Antibody Fv variants against a DUF2288 domain-containing protein

The starting design is an antibody Fv that sits on its target, a DUF2288 domain-containing protein from Desulfuromonadia, mainly through CDR-H2, CDR-H3 and CDR-L3. Nothing here is measured: the structures and the effects on binding are all predictions.

Target sequence: MALREELAASVDEARWEWMRAHLERGGLIVVAADLDLAWAGERVAADDAATVGGWIESGKLAKPSTEQIAAWDAASDKRFRMLIVSPYILVQEME

Starting design: VH: QVQLVQSGAEVKKPGASVKVSCKAFGYTFTDYPMHWVRQAPGQGLEWVGWINPLFNAPNYAQKFQGRVTMTRDTSISTAYMELSRLRSDDTAVYYCARFVFQTGTLDIWGQGTMVTVSS VL: DIQMTQSPSSVSASVGDRVTIACRASESIRNVLNWYQQRPGKAPQLLIYAASSLQSGVPSRFSGSGSGTDFTLTINSLQPEDFATYYCQQSILLPYTFGGGTKLEIK

Computed backbone of the complex, before any changes:
């Protein structure tokens, strides 16, 4: 099975409460809604500096912003797609 | 050939600071993040922190927040860990270790730097 | 944080013995489990990654198994240089955490 397919099978759902515990640890990466989470995970795992760097520069990959954290704190039922590519946790807002 | 060489042992008094260096040889320093792990005498291994390479941001274990600073100088392939406001339970061997994303491992470790904190 | 529990804390064995060391994670870490060997006075050395993959240069008498929460390191036909302390380590989530260690002593 190709790595991208294996990562796609590993995508899970996460609650904000769980993610918030990881915020201070620095492993969270917010992935833009229009970017496939498994593909992003594959490029991070492959250490593809050019692709990943381009995504960071364009804002498709970012640390959670202060505004996002405040919004998520206020919306207790917010759900996320989540993919662990150690030591990173790639997350994507659902809905 | 791939090697991490740390600075020498340090003896410090409580309240002081220590800065440990870790120089990399035999590989492209910026391709592999550095982690720091410590080991108190007769005890196990404890992760201290790292610099997240994607955002160039240090992240530390909770117990070290506010007392540890990790930096690097890529021009000399050297990582640094500074621990301030030392106390006796900081007495430990401090290791730098190279992280490999492909395997999720700390594959090469420095020789360790003994930091002794005594009054 | 993910707690890693090793057992036993120490084991006495003779050259030629087969030794098994257990490691349990407080939650699933899939297969993202490493084993390190630390000889007295030395830095840890990576033995096994991804639960069962041998690091380059590690003798084939070392093997690892398990997934999820329960993992095992096995040393077949123990050699004099294998008397050391062994640590498991999860690397799935920060902060990385290590088991408490298993000291392997000569009987």
């Amino acid at each position: 099975m190709a790595l991208r397919e294996e990562l796609a099978a590993s995508v899970d759902e996460a609650r904000w409460e769980w993610m918030r515990a990881h915020l201070e640890r620095g492993g969270l990466i917010v992935v833009a809604a229009d970017l496939d989470l498994a593909w992003a995970g594959e490029r991070v795992a492959a250490d593809d500096a050019a692709t990943v760097g381009g995504w960071i520069e364009s804002g498709k990959l970012a640390k959670p912003s202060t505004e996002q954290i405040a919004a998520w704190d206020a919306a207790s039922d917010k759900r996320f797609r989540m993919l662990i590519v150690s030591p990173y946790i790639l997350v994507q807002e659902m809905e | 050939q791939v090697q991490l060489v740390q600075s020498g042992a340090e003896v410090k008094k409580p309240g002081a600071s220590v800065k440990v260096s870790c120089k990399a040889f035999g590989y492209t320093f910026t391709d592999y993040p550095m982690h720091w792990v410590r080991q108190a005498p007769g005890q196990g291994l404890e992760w201290v922190g790292w610099i997240n390479p994607l955002f160039n941001a240090p992240n530390y274990a909770q117990k070290f927040q506010g007392r540890v600073t990790m930096t690097r100088d890529t021009s000399i392939s050297t990582a640094y860990m500074e621990l301030s406001r030392l106390r006796s339970d900081d007495t430990a061997v401090y290791y730098c270790a190279r992280f490999v994303f492909q395997t999720g491992t700390l594959d090469i470790w420095g020789q360790g730097t003994m930091v002794t904190v005594s009054s | 944080d993910i707690q890693m529990t090793q057992s036993p804390s120490s084991v006495s064995a003779s050259v030629g013995d087969r030794v098994t060391i257990a490691c349990r994670a407080s939650e699933s870490i899939r297969n993202v489990l490493n084993w390190y060997q630390q000889r007295p006075g030395k830095a840890p050395q990576l033995l096994i990654y991804a639960a069962s993959s041998l690091q380059s240069g590690v003798p084939s008498r070392f093997s690892g198994s398990g997934s999820g929460t329960d993992f095992t390191l096995t040393i077949n036909s123990l050699q004099p240089e294998d008397f050391a302390t062994y640590y498991c380590q999860q690397s799935i989530l920060l902060p990385y955490t290590f088991g408490g260690g298993t000291k392997l002593e000569i009987k």

HC and LC mark the heavy and light chains, and numbering is sequential along each chain, not by an antibody scheme. The interface centres on target S86, P87 and Y88. HC W50, F99 and F101 and LC L94 and Y96 surround the proline, HC N52 hydrogen-bonds to the tyrosine, and LC S91 and I92 make backbone hydrogen bonds to the serine. On one flank, HC L54 and F55 cover target I56 and its neighbours. On the other, LC L93 lies against target W18, H22, I84 and I89, and LC D1 forms a salt bridge with target R25.

Round 1. HC F55I, HC F101R and LC P95Y, against the starting design: predicted binding is far worse. The original residues touch target I29, I56, A62 and K63 (HC F55), P87 and Y88 (HC F101), and R25 (LC P95). The variant cannot be placed reliably. Losing aromatic packing or the proline's hold on loop shape could each hurt, but the effects cannot be separated.

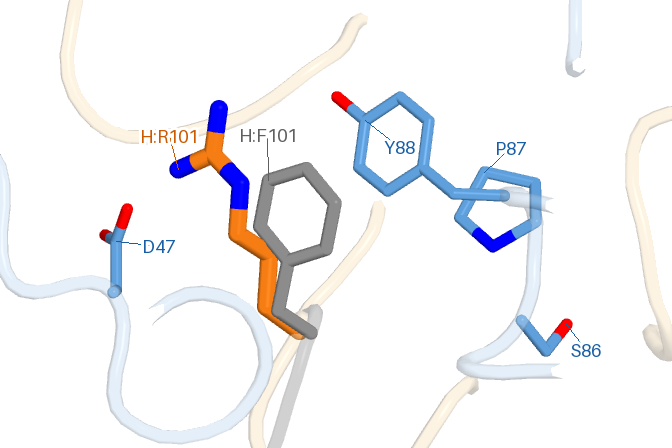
HC F101R laid onto the earlier design's pose, with the old side chain gray, the new one orange, and target D47, S86, P87 and Y88 blue. Here and below, any dashes link polar atoms that lie close in one sampled model; the text counts only contacts that most of the models share.

Round 2. What HC L54F, LC L94T and LC P95L do to predicted binding, relative to the running best, is reduce it sharply. Beforehand, HC L54 rests on target I56 and Y88, LC L94 on target P87, and LC P95 on target R25. No dependable binding mode emerges afterwards, so the contacts do not show which change is responsible.

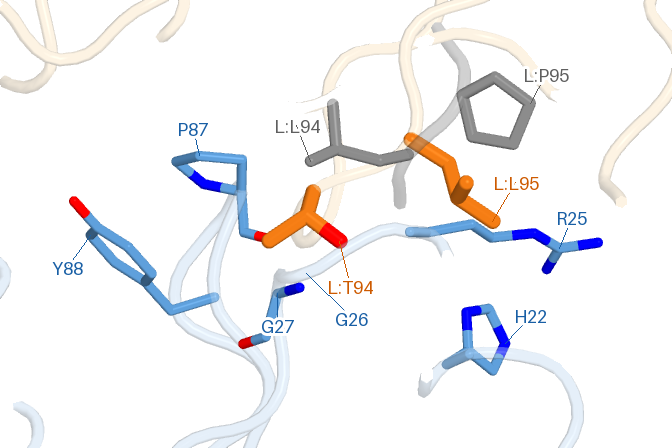
LC L94T and P95L on the earlier design's pose, near target H22, R25, P87 and Y88.

Round 3. Given LC I92V, the variant is expected to roughly equal the running best in binding. Valine is a carbon shorter but keeps both the packing on target I84 and the backbone hydrogen bond to target S86, so that carbon seems dispensable. The starting design remains the running best.

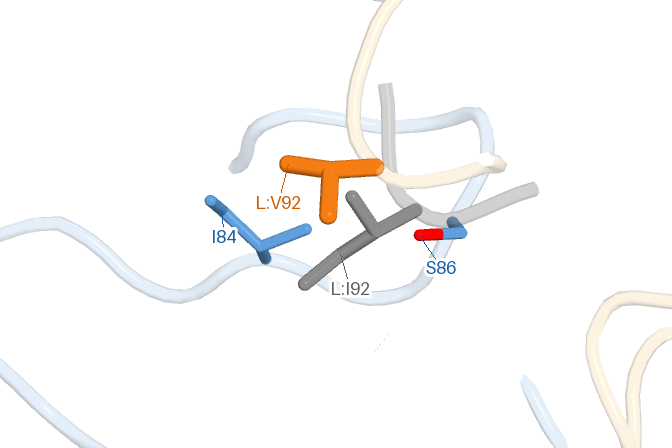
LC I92V beside target I84 and S86.

Round 4. HC F101L, against the running best: predicted binding is better. Leucine retains the ring's contacts with target P87 and Y88 and adds target V44. Elsewhere, HC W50 and LC L94 gain hydrogen bonds to target R25, and HC N59 meets target E24. A compact, flexible side chain may let the interface settle more closely. The change is carried forward.

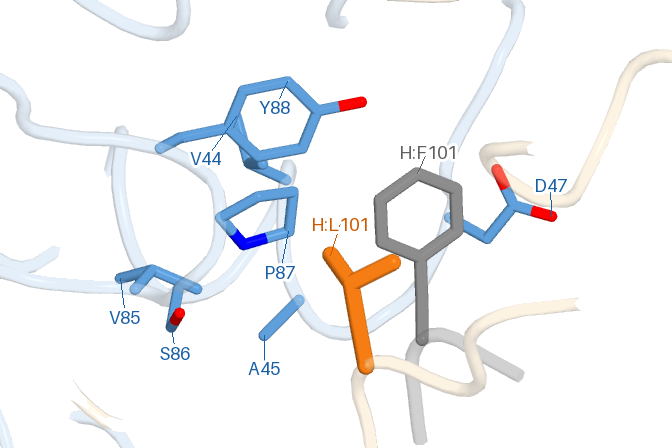
HC F101L among target V44, D47, P87 and Y88.

Round 5. The effect of LC L93E is to lower predicted binding far below that of the running best. The leucine occupies a largely nonpolar patch formed by target W18, H22, I84 and I89, whereas the glutamate variant finds no convincing position on the target. The cost of burying a carboxylate there is the likely reason.

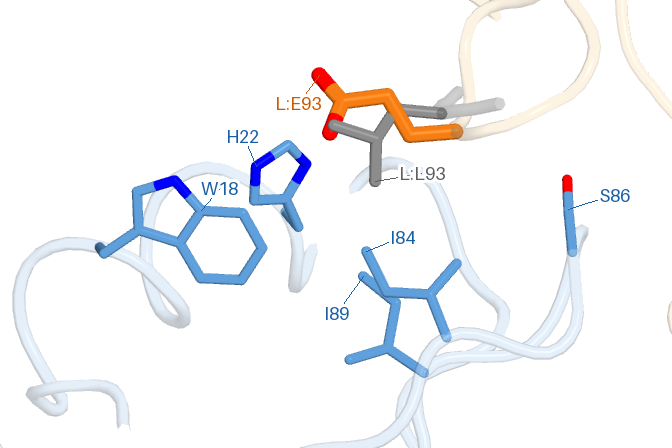
LC L93E with target W18, H22, I84 and I89.

Round 6. With HC A57E, the variant is expected to surpass the running best. Alanine only grazes target K63, while glutamate is long enough to lie along it and form a salt bridge. This pairing of opposite charges probably explains the gain. HC Q102 also picks up a hydrogen bond to target D47, although HC F55 loses target I29. The change is kept.

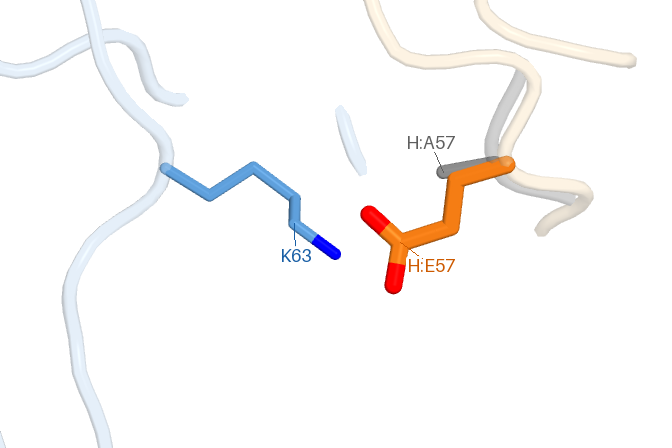
HC A57E next to target K63.

Round 7. HC D31Y, HC F55G and LC Y96F, compared with the running best: modelled binding is far worse. Before the changes, HC D31 hardly reaches target D47, HC F55 covers target I56, A62 and K63, and LC Y96 engages target S86 and P87. The variant's placement is uncertain. Stripping the ring from HC 55 is a plausible cause, though it is not tested alone.

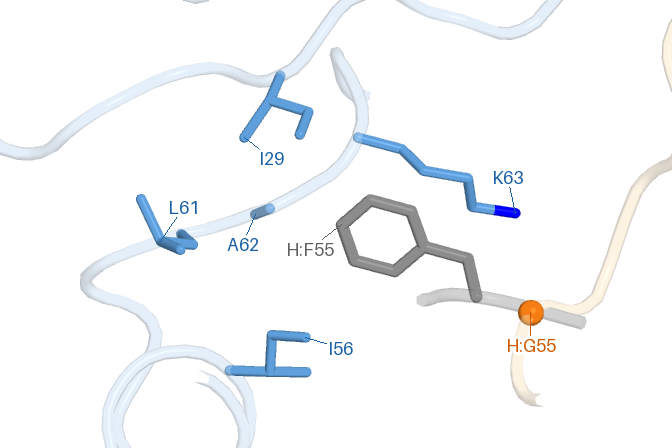
HC F55G on the earlier design's pose, with target I29, I56, A62 and K63.

Round 8. What LC Y96F alone does to predicted binding is essentially nothing. The ring stays on target P87, and the hydrogen bond to target S86 goes with the hydroxyl. Some heavy-chain contacts, with target G26, V44 and D47, also lapse. The hydroxyl appears to contribute little overall, and the running best is unchanged.

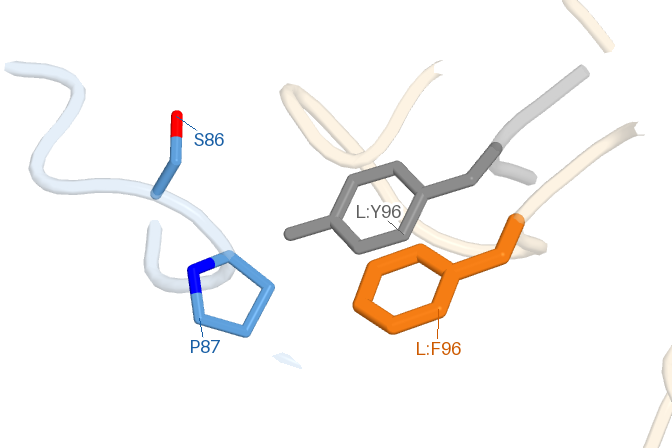
LC Y96F beside target S86 and P87.

Round 9. Given HC P53L, binding is expected to fall short of the running best. Either residue only brushes target Y88, so the effect is probably indirect, perhaps through the shape of CDR-H2. HC F55 regains target I29, but HC W50 loses target G26 and G27, HC N59 loses a hydrogen bond to the backbone of target E24, and HC D31 comes close to the like-charged target D47.

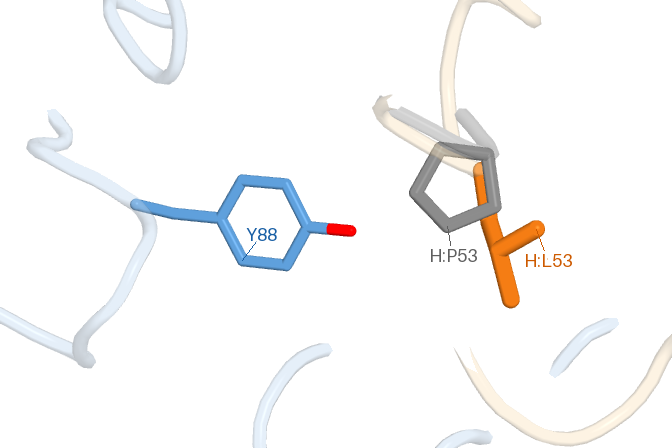
HC P53L near target Y88.

Round 10. HC G104K, LC I92F and LC Y96F, against the running best: predicted binding is better. Where glycine makes no lasting contact, HC K104 lies on target S86 and hydrogen-bonds to its backbone. LC F92 keeps the backbone bond to target S86 and adds packing on target I84, which the isoleucine lacks in the running best. LC F96 again holds target P87 without bonding to S86. HC L54 and F55 gain target I29 and HC L101 gains target D47, while HC W50 lets go of target R25 through G27. Since LC Y96F alone is neutral, the other changes are likelier sources of the gain, but neither is isolated. All three are carried forward.

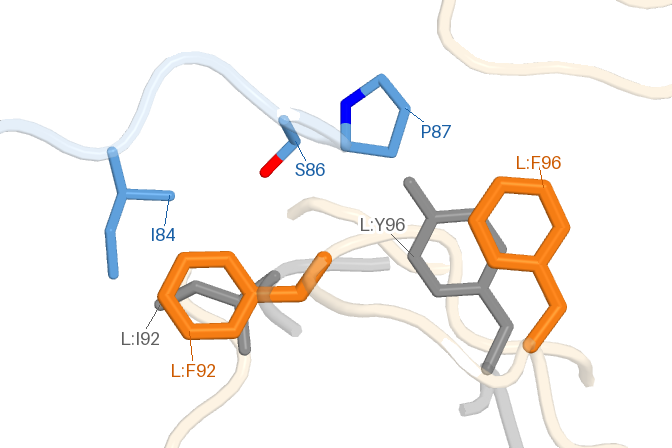
LC I92F and Y96F with target I84, S86 and P87.

Round 11. Relative to the running best, LC L93M reduces predicted binding. Leucine touches target H22, I84 and I89. Methionine touches target W18 and H22 and leaves both isoleucines, and HC K104 loses its bond to the backbone of target S86. Being nonpolar is apparently not enough here, and leucine's forked shape may fill the patch better.

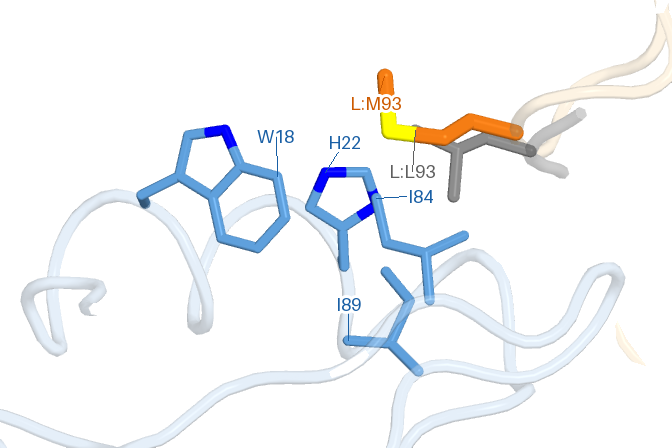
LC L93M among target W18, H22, I84 and I89.

Round 12. With HC L54D, the variant is expected to bind less well than the running best. Leucine spans target I29, I56 and Y88, of which aspartate keeps only I56. HC W50 and N52 gain hydrogen bonds, but HC W50 and LC L94 come off target P87. A short, charged side chain seems poorly suited to this hydrophobic surface.

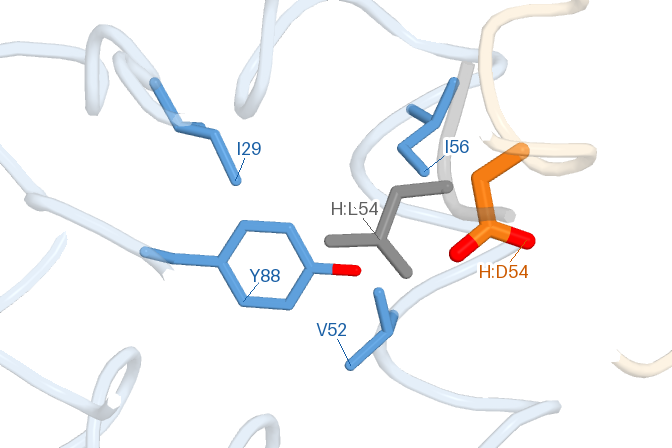
HC L54D facing target I29, V52, I56 and Y88.

Round 13. HC F29S, L54F and T105A, against the running best: computed binding is worse. HC F54 keeps the leucine's partners and adds target V44 and V52, while HC W50 loses target P87. HC 29 and 105 have no persistent target contact before or after. The contacts do not clearly explain the drop; the larger ring may crowd the site, or the other changes may weaken support for the loops.

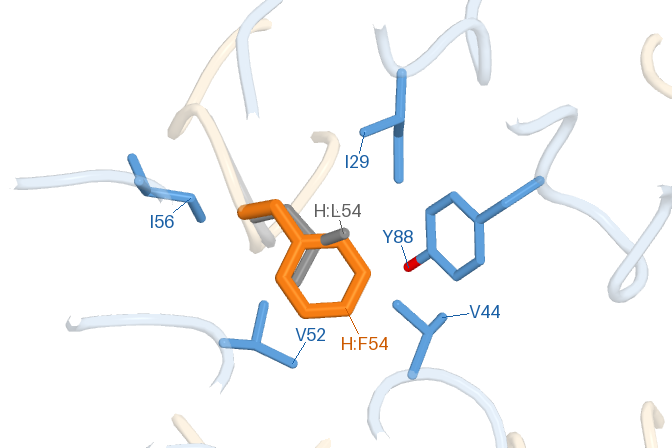
HC L54F with target I29, V44, V52, I56 and Y88.

Round 14. What HC L101I does to predicted binding, relative to the running best, is reduce it. Leucine presses on target D47 and Y88, whereas its isomer only skims target V44, A45 and D47. The bond from HC K104 to the backbone of target S86 is lost too. Branching next to the backbone probably puts the bulk where it packs less well.

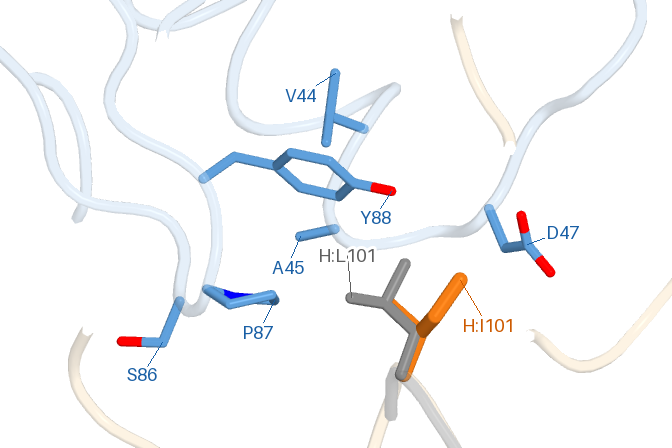
HC L101I near target V44, A45, D47 and Y88.

Round 15. Given LC L94R, the variant is expected to fall far short of the running best. The leucine lies against target R25 and P87, and with arginine there is no trustworthy arrangement of the complex. A long, positive side chain beside target R25 would plausibly bring both repulsion and crowding.

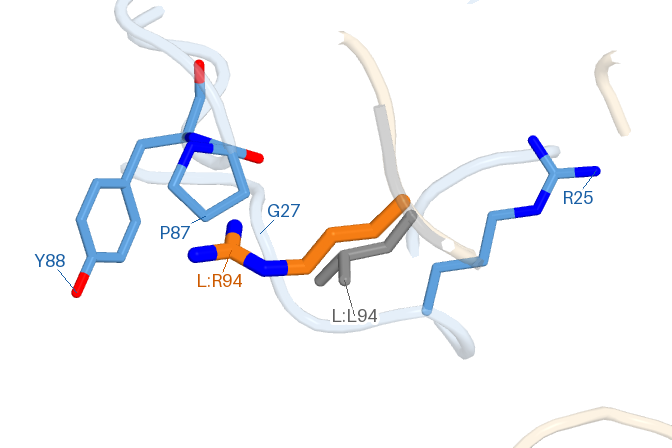
LC L94R on the earlier design's pose, with target R25, G27, P87 and Y88.

Round 16. HC L54H, HC L101V and LC L94P, compared with the running best: predicted binding is far worse. Histidine trades target I29 for V52, valine gives up firm contact with target D47 and Y88, and proline keeps target R25 but loses P87. HC K104 also loses its bond to target S86, despite some new contacts nearby. Looser packing around target P87 and Y88 may be the cause, with no single change to blame for certain.

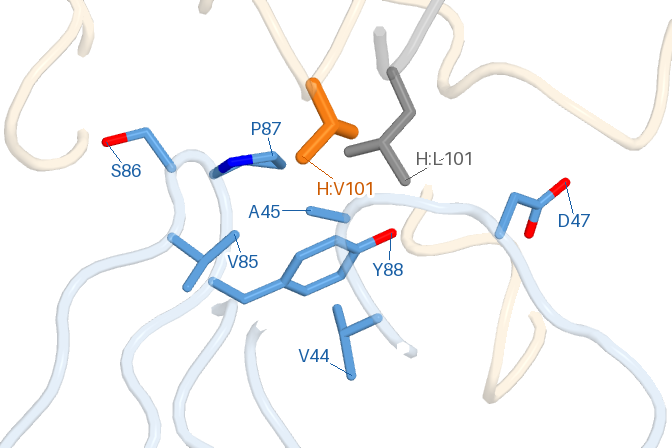
HC L101V among target A45, D47, S86, P87 and Y88.

Round 17. HC F55W does essentially nothing to predicted binding relative to the running best. Tryptophan covers target I29, I56, A62 and K63 as phenylalanine does, missing only L61. This surface seems to accept a larger aromatic without rewarding it, and the phenylalanine stays.

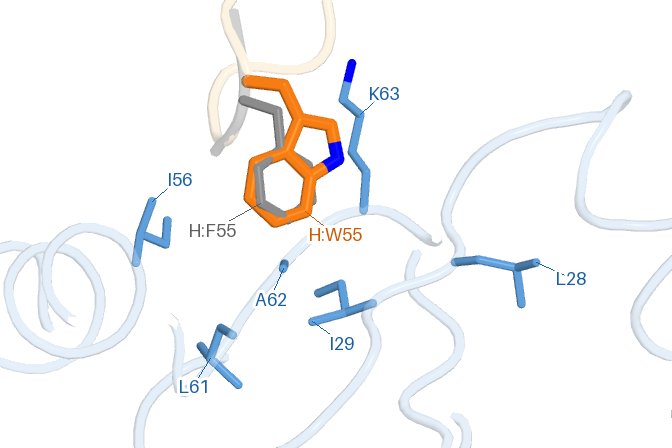
HC F55W over target I29, I56, L61, A62 and K63.

Round 18. With HC L101M, LC S91H and LC F96D, binding is expected to trail the running best. Methionine keeps target D47 and Y88, and histidine rests on target P87, which serine scarcely reaches. Aspartate, however, loses the ring's contact with that proline. HC L54, N59 and F99 also lose target I56, R25 and P87, respectively. Replacing a ring with a charge is a reasonable suspect, but it is not isolated.

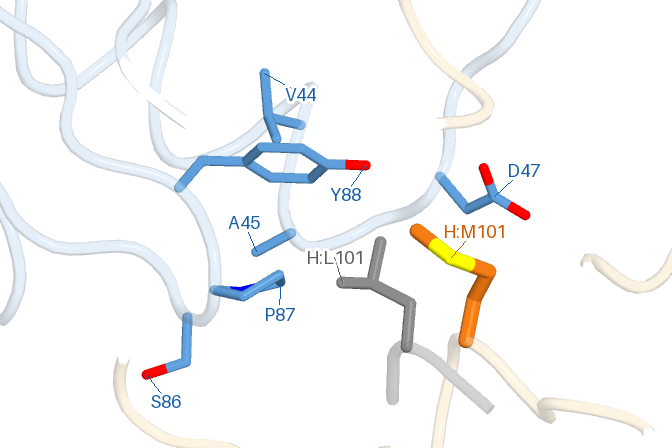
HC L101M with target V44, D47, P87 and Y88.

The best design overall is the round 10 variant, which carries HC A57E, F101L and G104K with LC I92F and Y96F. It is predicted to bind far better than the starting design, and its interface is modelled with confidence.

Final design: VH: QVQLVQSGAEVKKPGASVKVSCKAFGYTFTDYPMHWVRQAPGQGLEWVGWINPLFNEPNYAQKFQGRVTMTRDTSISTAYMELSRLRSDDTAVYYCARFVLQTKTLDIWGQGTMVTVSS VL: DIQMTQSPSSVSASVGDRVTIACRASESIRNVLNWYQQRPGKAPQLLIYAASSLQSGVPSRFSGSGSGTDFTLTINSLQPEDFATYYCQQSFLLPFTFGGGTKLEIK

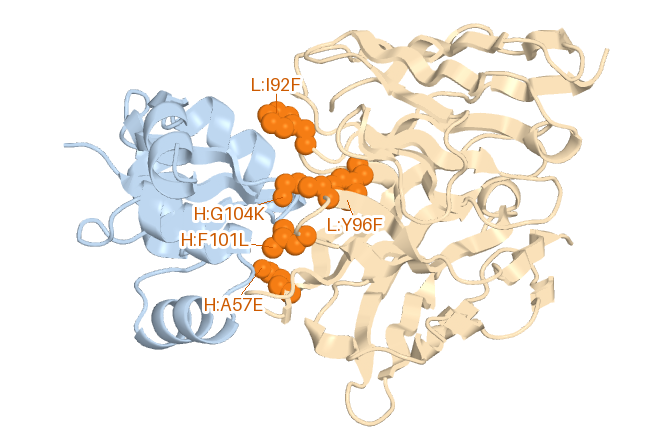
The whole final complex, with the target pale blue, the binder pale orange, and side chains that differ from the start as orange spheres.

Against this target, the predictions favor nonpolar packing around target P87 and Y88, supplied by HC W50, F99 and L101 and LC L94 and F96. Leucine is preferred to phenylalanine or isoleucine at HC 101, while tyrosine and phenylalanine serve about equally at LC 96. On the flanks, they favor leucine at LC 93 for target H22, I84 and I89, and leucine at HC 54 with an aromatic at HC 55 for target I29 and I56.

Charges are favored where they have a partner, most clearly glutamate at HC 57 opposite target K63. The best design also keeps LC D1 and P95 against target R25. Lysine at HC 104, bonded to the backbone of target S86, and phenylalanine at LC 92, on target I84, are supported only as part of a combination.

The predictions argue against acidic residues at HC 54 or LC 93, arginine at LC 94, and leucine in place of HC P53. Even mild swaps, such as methionine at LC 93 or isoleucine at HC 101, lower predicted binding, so side-chain shape appears to matter along with hydrophobicity.